# Nanobody design against UPF0102 protein SFBNYU_009020

Target, UPF0102 protein SFBNYU_009020 from unclassified Candidatus Arthromitus (possibly one domain of it): MTTKDIGNLGEILAVKVLLNKNFKIINKNFRSKRGEIDIICSKDNVISFVEVKSICMFKNNFILEPREQINNRKIFKIRNTANYFLTINNLNNIFYKFDLMEIKFWGNKKYSYNYIENIF

Starting nanobody (VHH): DVQLVESGGGLVNPGGSLRLSCAASGRTFSTNWMGWFRQAPGKEREFVVAIKNENHVFDAVSLEGRFTISRDNAKNTVYLQINSLRPEDTAVYYCASASPEVSEDPDEPSDYAYWGQGTLVTVSS

Computed backbone of the complex, before any changes:
Amino acid sequence: MTTKDIGNLGEILAVKVLLNKNFKIINKNFRSKRGEIDIICSKDNVISFVEVKSICMFKNNFILEPREQINNRKIFKIRNTANYFLTINNLNNIFYKFDLMEIKFWGNKKYSYNYIENIF
Amino acid sequence: DVQLVESGGGLVNPGGSLRLSCAASGRTFSTNWMGWFRQAPGKEREFVVAIKNENHVFDAVSLEGRFTISRDNAKNTVYLQINSLRPEDTAVYYCASASPEVSEDPDEPSDYAYWGQGTLVTVSS
């Protein structure tokens, strides 16, 4: 299973989690020249821009990266891409937030998720 | 001590649904991980699903999303919704509360300090 396969499965699971939480999926892998947003969804008239982070725990010698936090450069790119999305869709009067969906794969077909709202 | 009491088991047809409950008593509510395990006849106890809070869940992909855990802290109760029941889901289902020192997602029986007595789920044709 490649890094891209883990990332793809993580995004699939993240969508399922959001749907089970009654979010409506608006867009996946939305791209601009300056960045990308993994999932755009809405609930109760609030738009959530969701970053998905997939981590493989069953590769025994693979330590969780100490820099798993979203740095300022990444935040800047996410905010710019979100503003672009809002602008081209004429959504300038809507509440929005930035969330993190952390997906961990534990082997033996097990996974965990931790959905952190308003990460920044 | 924490006492855990499961309920909601029973006999169901294939494709049916059940909702199991696990009530905690004897101590104030804990924010520790709560989990469900099951043991089929002649098999070892296996992990099903666990929850720390509504946004933090440990799940088994092999169960294809048929098992949904939830938690109501006001009632000190954990629920397991089981949908699309299959004969292989026949087992005694155990509720468990994780040890306080567990900091990662717990999937081993040794991660759990307190256990209920179990509730039987039987899926027949």
């Amino acid at each position: 299973m490649t890094t891209k396969d883990i990332g793809n499965l993580g995004e699939i699971l993240a969508v399922k989690v959001l749907l089970n939480k009654n979010f409506k999926i608006i867009n996946k892998n939305f791209r601009s020249k300056r960045g990308e947003i993994d999932i755009i969804c809405s609930k109760d008239n609030v738009i959530s821009f969701v970053e998905v982070k997939s981590i493989c725990m069953f590769k025994n010698n693979f330590i969780l990266e100490p820099r798993e936090q979203i740095n300022n450069r990444k935040i800047f790119k996410i905010r710019n891409t979100a503003n672009y999305f809002l602008t081209i869709n004429n959504l300038n009067n809507i509440f929005y937030k930035f969330d993190l969906m952390e997906i961990k794969f534990w082997g033996n077909k097990k996974y965990s998720y931790n959905y952190i709202e308003n990460i920044f | 001590d924490v006492q855990l009491v499961e309920s909601g088991g029973g006999l169901v047809n294939p494709g049916g649904s059940l909702r199991l409950s696990c009530a905690a008593s004897g101590r104030t509510f804990s924010t520790n991980w709560m989990g469900w395990f099951r043991q089929a006849p002649g098999k070892e106890r296996e992990f099903v699903v666990a929850i720390k809070n509504e946004n933090h869940v440990f799940d088994a992909v092999s169960l294809e999303g048929r098992f949904t855990i939830s938690r109501d802290n006001a009632k000190n109760t954990v629920y397991l919704q089981i949908n699309s029941l299959r004969p292989e889901d026949t087992a005694v289902y155990y509720c468990a509360s994780a040890s306080p020192e567990v900091s990662e997602d717990p999937d081993e029986p040794s991660d759990y300090a307190y256990w209920g007595q179990g509730t039987l789920v039987t899926v027949s044709s």

The site centers on the target's K109–E117 stretch, mostly a strand, together with strand residues K104 and W106 and helix residue K21. The nanobody's CDR2 pairs with this stretch backbone to backbone, while CDR3 reaches W106, K110 and S112. Numbering is sequential along each chain and follows no antibody scheme.

All structures and changes in binding here are computed, and none has been checked by experiment. Each variant is compared with the baseline, the best design up to that point.

## CDR2 beside the target's K21

With N55→S in the nanobody, predicted binding is greatly reduced. N55 hydrogen bonds to the target's K21 and to the backbone of Y115, in addition to pairing main chains with Y115. Serine keeps the pairing and still rests against Y115, but loses both extra bonds, probably because it is too short to reach.

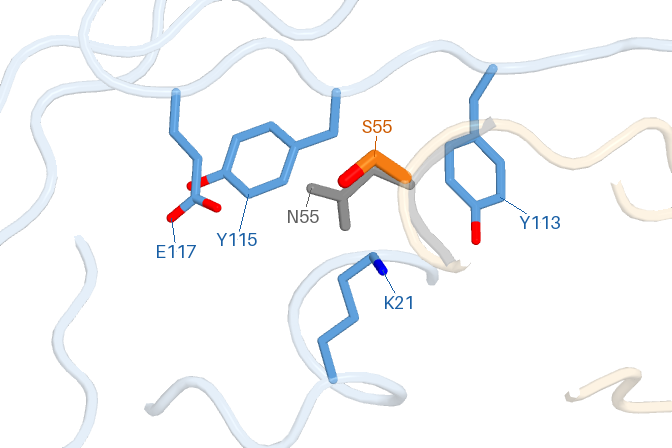
Nanobody N55→S near target K21, Y113, Y115 and E117, with the old side chain gray, the new one orange and target residues blue. Each close-up shows one of several predicted models, with close polar atoms joined by dashes; the text goes by what most predictions agree on, which may be fewer bonds.

## The CDR3 loop

S99→R improves predicted binding and becomes the baseline. Neither side chain has a lasting contact with the target. Elsewhere, the nanobody's E104 comes to lie against target W106 and its L63 against target L9, while its D105 loses a hydrogen bond to target S112. The arginine may act indirectly, by changing how the loop sits.

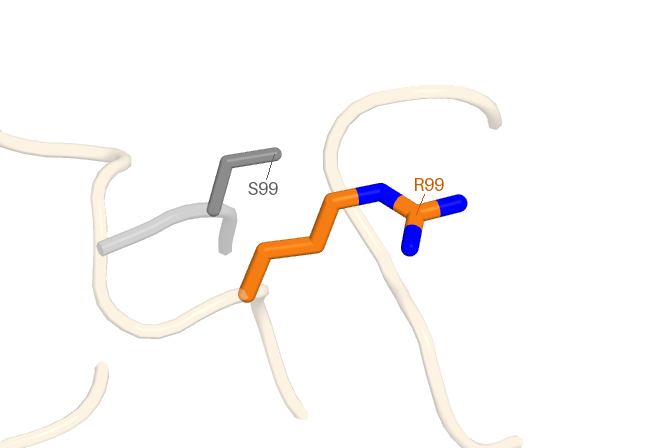
Nanobody S99→R, with no target residue near enough to be drawn.

For E104→F, predicted binding is sharply reduced. The glutamate lies against the target's W106, whereas phenylalanine finds no stable contact, and the nanobody's D105 also leaves W106. An aromatic ring might seem a natural partner for tryptophan, but here it appears to disturb the loop's approach.

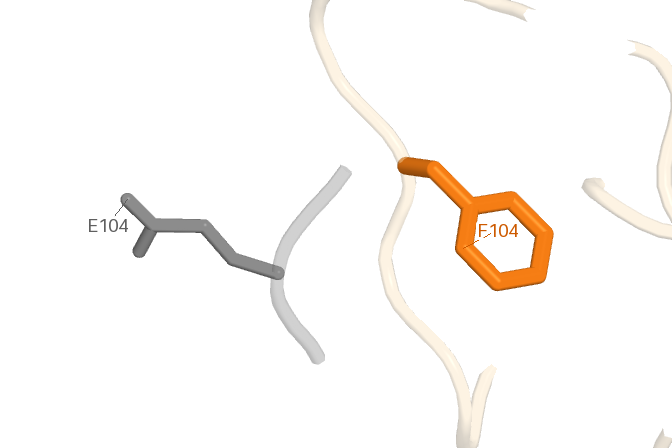
Nanobody E104→F, with the old binder superposed on the new pose and no target residue close enough to show.

Predicted binding is improved by the nanobody substitution P106→V, which is carried forward. Neither residue touches the target consistently. In the framework, V61 regains its starting contacts, a backbone hydrogen bond with target K109 and packing against K109 and Y111. Meanwhile A60 leaves target K110, and L63 leaves target L9 and L13. Removing the proline may let the loop relax so that the nanobody sits better along the strand.

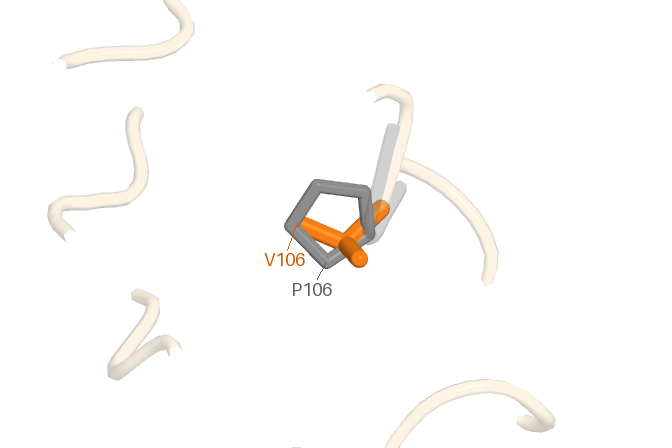
Nanobody P106→V, with no target residue within drawing range.

## CDR2 and CDR3 around the target strand

Combining N55→D, F58→G, D105→G and D107→E leaves predicted binding greatly reduced, and the complex cannot be modelled reliably. In the baseline, N55 bonds to target K21 and Y115, and F58 lies across target W106, K110, Y111 and S112. D105 touches target W106, and D107 forms a salt bridge with target K110. The two glycines remove packing surface, a plausible cost, but no single substitution can be blamed.

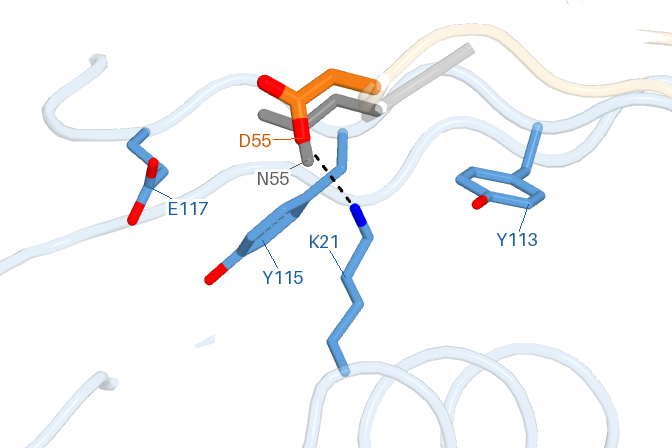
Nanobody N55→D beside target K21, Y113, Y115 and E117.

With A98→G, P100→K, V102→I and D105→P together, predicted binding is improved, and all four enter the baseline. Only position 105 is in steady contact, lying against target W106 before and after. The nanobody's F58 loses its contact with target Y111, and its E104 loses a salt bridge to target K104 and packing against S112. These losses do not explain the gain. A better loop shape is possible, but the credit belongs to the group.

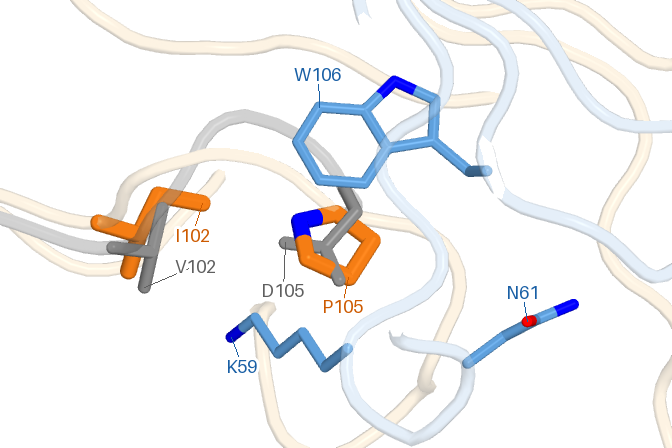
Nanobody D105→P and V102→I, with target K59, N61 and W106.

D59→N leaves predicted binding essentially unchanged, so D59 stays. Both residues pair backbones with the target's Y111, make a further hydrogen bond to it and pack against it. The similarly shaped amide does the same work, suggesting that the negative charge is dispensable.

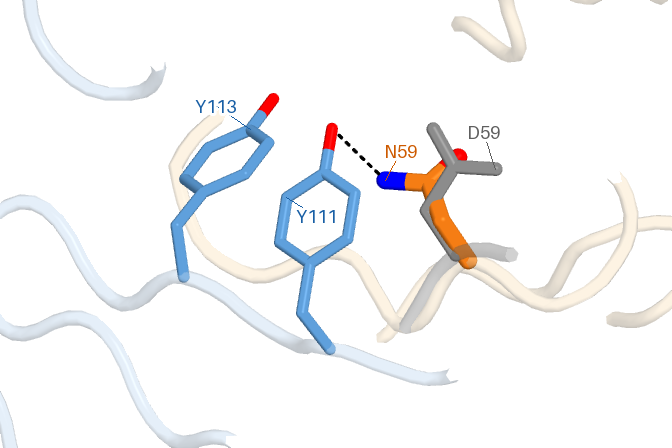
Nanobody D59→N next to target Y111 and Y113.

A variant carrying N55→H, H56→I, D59→G and D107→G has strongly reduced predicted binding and no trustworthy modelled position on the target. The original residues contact target K21 and Y115, N114, Y111 and K110, respectively. Glycine cannot supply the salt bridge to K110 and may loosen the strand pairing at position 59, though the four effects cannot be separated.

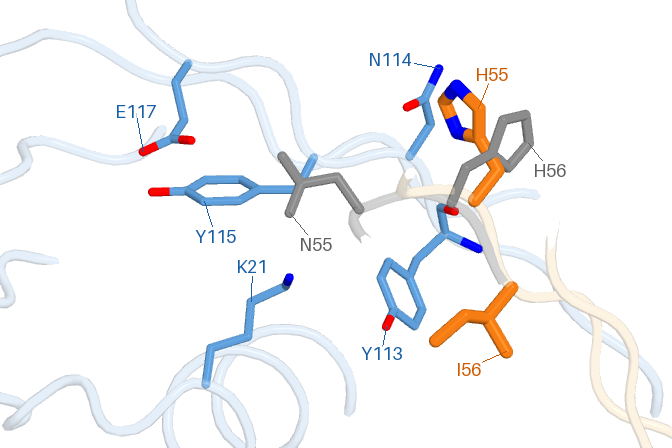
Nanobody N55→H and H56→I, with the variant superposed on the earlier design's pose, near target K21, Y113, N114, Y115 and E117.

## Side chains facing the target's W106–Y115 surface

Shortening the nanobody's acidic side chain with E104→D reduces predicted binding. Both residues lie against target W106 and hydrogen bond to target S112, and aspartate also packs against S112. No contact is lost, so the cause is unclear. The shorter side chain may reach the same partners with poorer geometry.

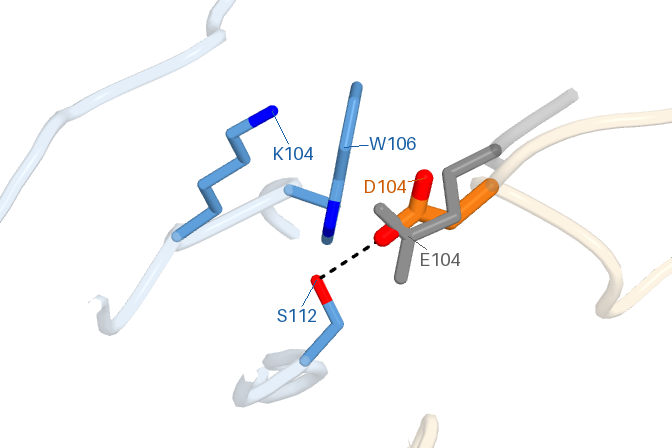
Nanobody E104→D with target K104, W106 and S112.

Predicted binding is reduced with V57→M. Methionine keeps valine's backbone hydrogen bonding with target Y113 and its packing on that residue, so the contacts offer no explanation. Valine is compact and branches close to the backbone, which favors a strand conformation and may suit this position better than a long, flexible chain.

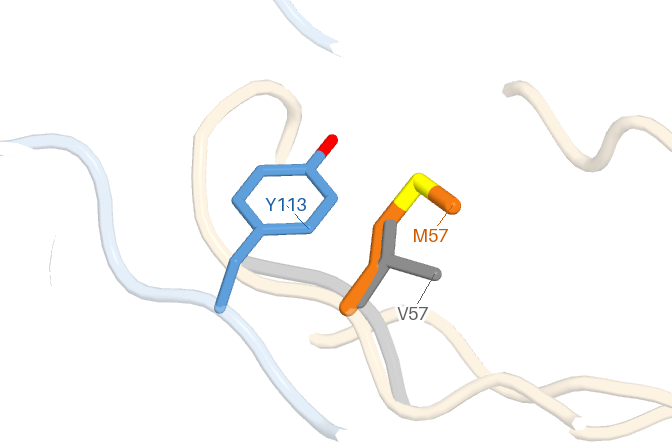
Nanobody V57→M against target Y113.

When N55→T, D59→K, P105→W and D107→Y are combined, predicted binding is greatly reduced, and the nanobody's placement is too uncertain to assign contacts. The replaced residues engage target K21 and Y115, Y111, W106 and K110, respectively. Exchanging two acids for lysine and tyrosine could be unfavorable beside the target's lysines, and tryptophan adds much bulk. Individual contributions remain unknown.

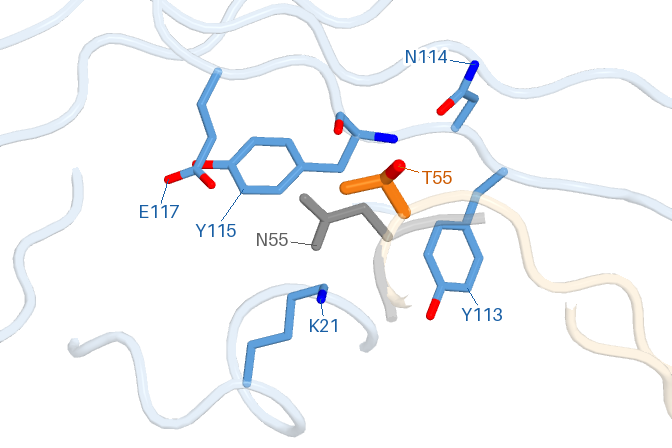
Nanobody N55→T, with the variant placed on the earlier design's pose, alongside target K21, Y113, N114, Y115 and E117.

P105→L gives reduced predicted binding. Leucine lies against target W106 as proline does, and the nanobody's E104 even recovers its salt bridge to target K104. The contacts therefore do not account for the drop, which may reflect the loss of proline's backbone constraint or compact shape.

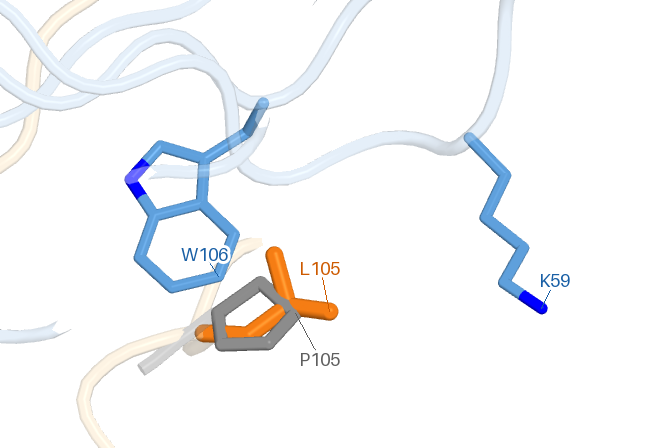
Nanobody P105→L near target K59 and W106.

With N55→E, predicted binding is reduced. Glutamate turns the hydrogen bond to target K21 into a salt bridge and keeps the main-chain pairing and packing with Y115. However, it loses asparagine's additional bond to the Y115 backbone and brings negative charge close to target E117. These costs seem to outweigh the salt bridge. Retaining a link to K21 may be why the penalty is smaller than for serine.

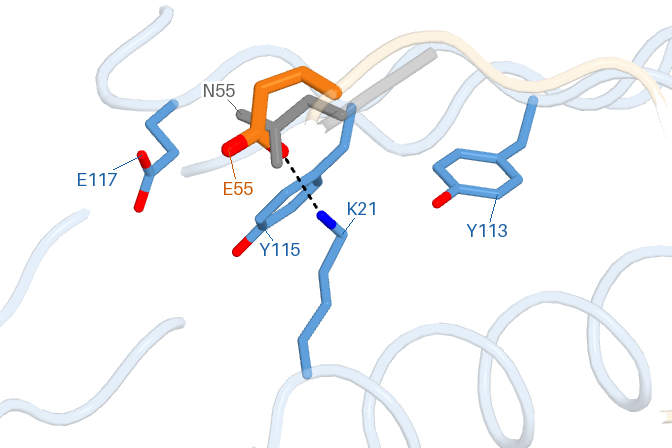
Nanobody N55→E among target K21, Y113, Y115 and E117.

Together, V57→H, D59→N, E104→G and D107→E reduce predicted binding by a wide margin. H57 keeps valine's contacts with target Y113 and adds a hydrogen bond. N59 still pairs with and packs on target Y111 but lacks the extra hydrogen bond. G104 loses the bond to target S112 and only grazes W106. E107 preserves the salt bridge to target K110, which the nanobody's F47 now also touches. Since D59→N alone is neutral, the other substitutions or their combination are likelier causes.

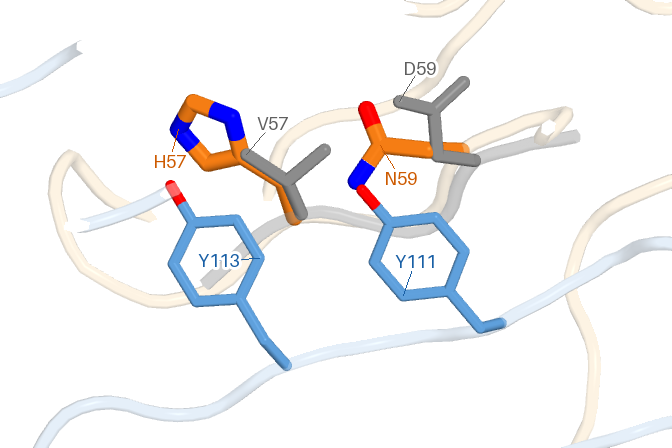
Nanobody D59→N and V57→H with target Y111 and Y113.

For V57→F, predicted binding is greatly reduced. Backbone pairing and packing with target Y113 both persist, so the contacts again reveal no cause. Methionine and phenylalanine are both larger than valine and neither shares its branching, which suggests that size and strand preference matter more here than added hydrophobic surface.

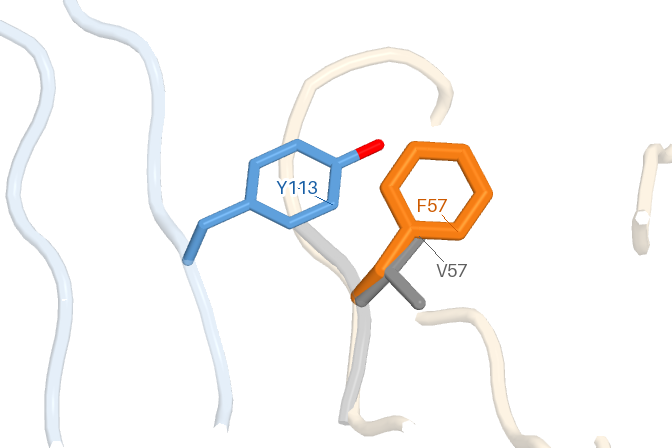
Nanobody V57→F against target Y113.

P105→F also leaves predicted binding greatly reduced. As with leucine, contact with target W106 remains and the nanobody's E104 gains a salt bridge to target K104. The heavier penalty for the bulkier residue is consistent with a position that prefers a compact, constrained side chain.

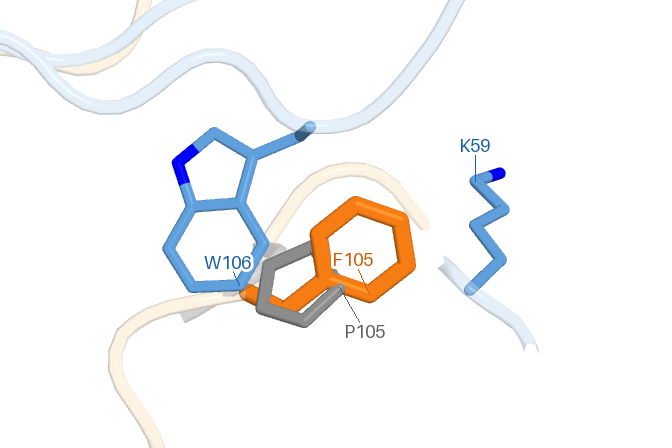
Nanobody P105→F near target K59 and W106.

## The resulting complex

The best design overall carries A98→G, S99→R, P100→K, V102→I, D105→P and P106→V, all in CDR3. Its predicted binding is greatly improved over the starting nanobody, and its interface is modelled with confidence.

Final nanobody: DVQLVESGGGLVNPGGSLRLSCAASGRTFSTNWMGWFRQAPGKEREFVVAIKNENHVFDAVSLEGRFTISRDNAKNTVYLQINSLRPEDTAVYYCASGRKEISEPVDEPSDYAYWGQGTLVTVSS

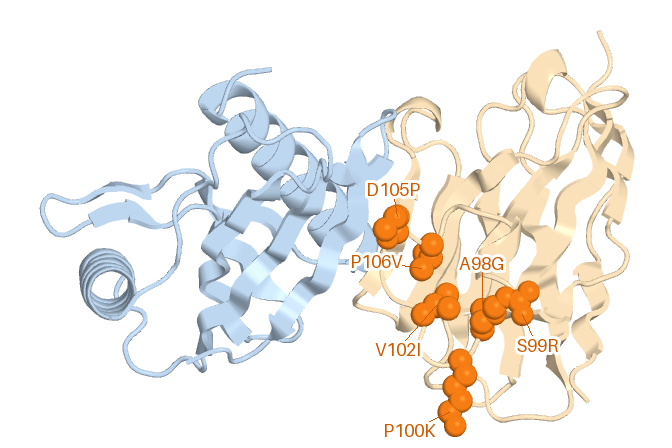
The whole final complex, with the target pale blue, the nanobody pale orange and side chains that differ from the start as orange spheres.

## What the target wants from a binder

The predictions favor a binder that extends the target's sheet, with nanobody positions 55, 57, 59 and 61 pairing backbones with target Y115, Y113, Y111 and K109. Position 55 does best with asparagine, which bonds to both target K21 and the Y115 backbone. Position 57 favors compact valine, and position 59 accepts aspartate or asparagine. The nanobody's F58 covers target W106, K110 and S112, and its D107 provides an acidic partner for K110, although neither is tested alone.

Against target W106, the predictions favor glutamate at nanobody position 104, where it also bonds to S112, and proline over larger hydrophobic residues at 105. CDR3 positions away from the target matter too, as R99 and V106 each improve predicted binding without steady contact.

The changes to avoid are serine or glutamate at 55, larger side chains at 57 and 105, and aspartate or phenylalanine at 104. An added salt bridge to target K21 or K104 is not by itself a sign of better predicted binding.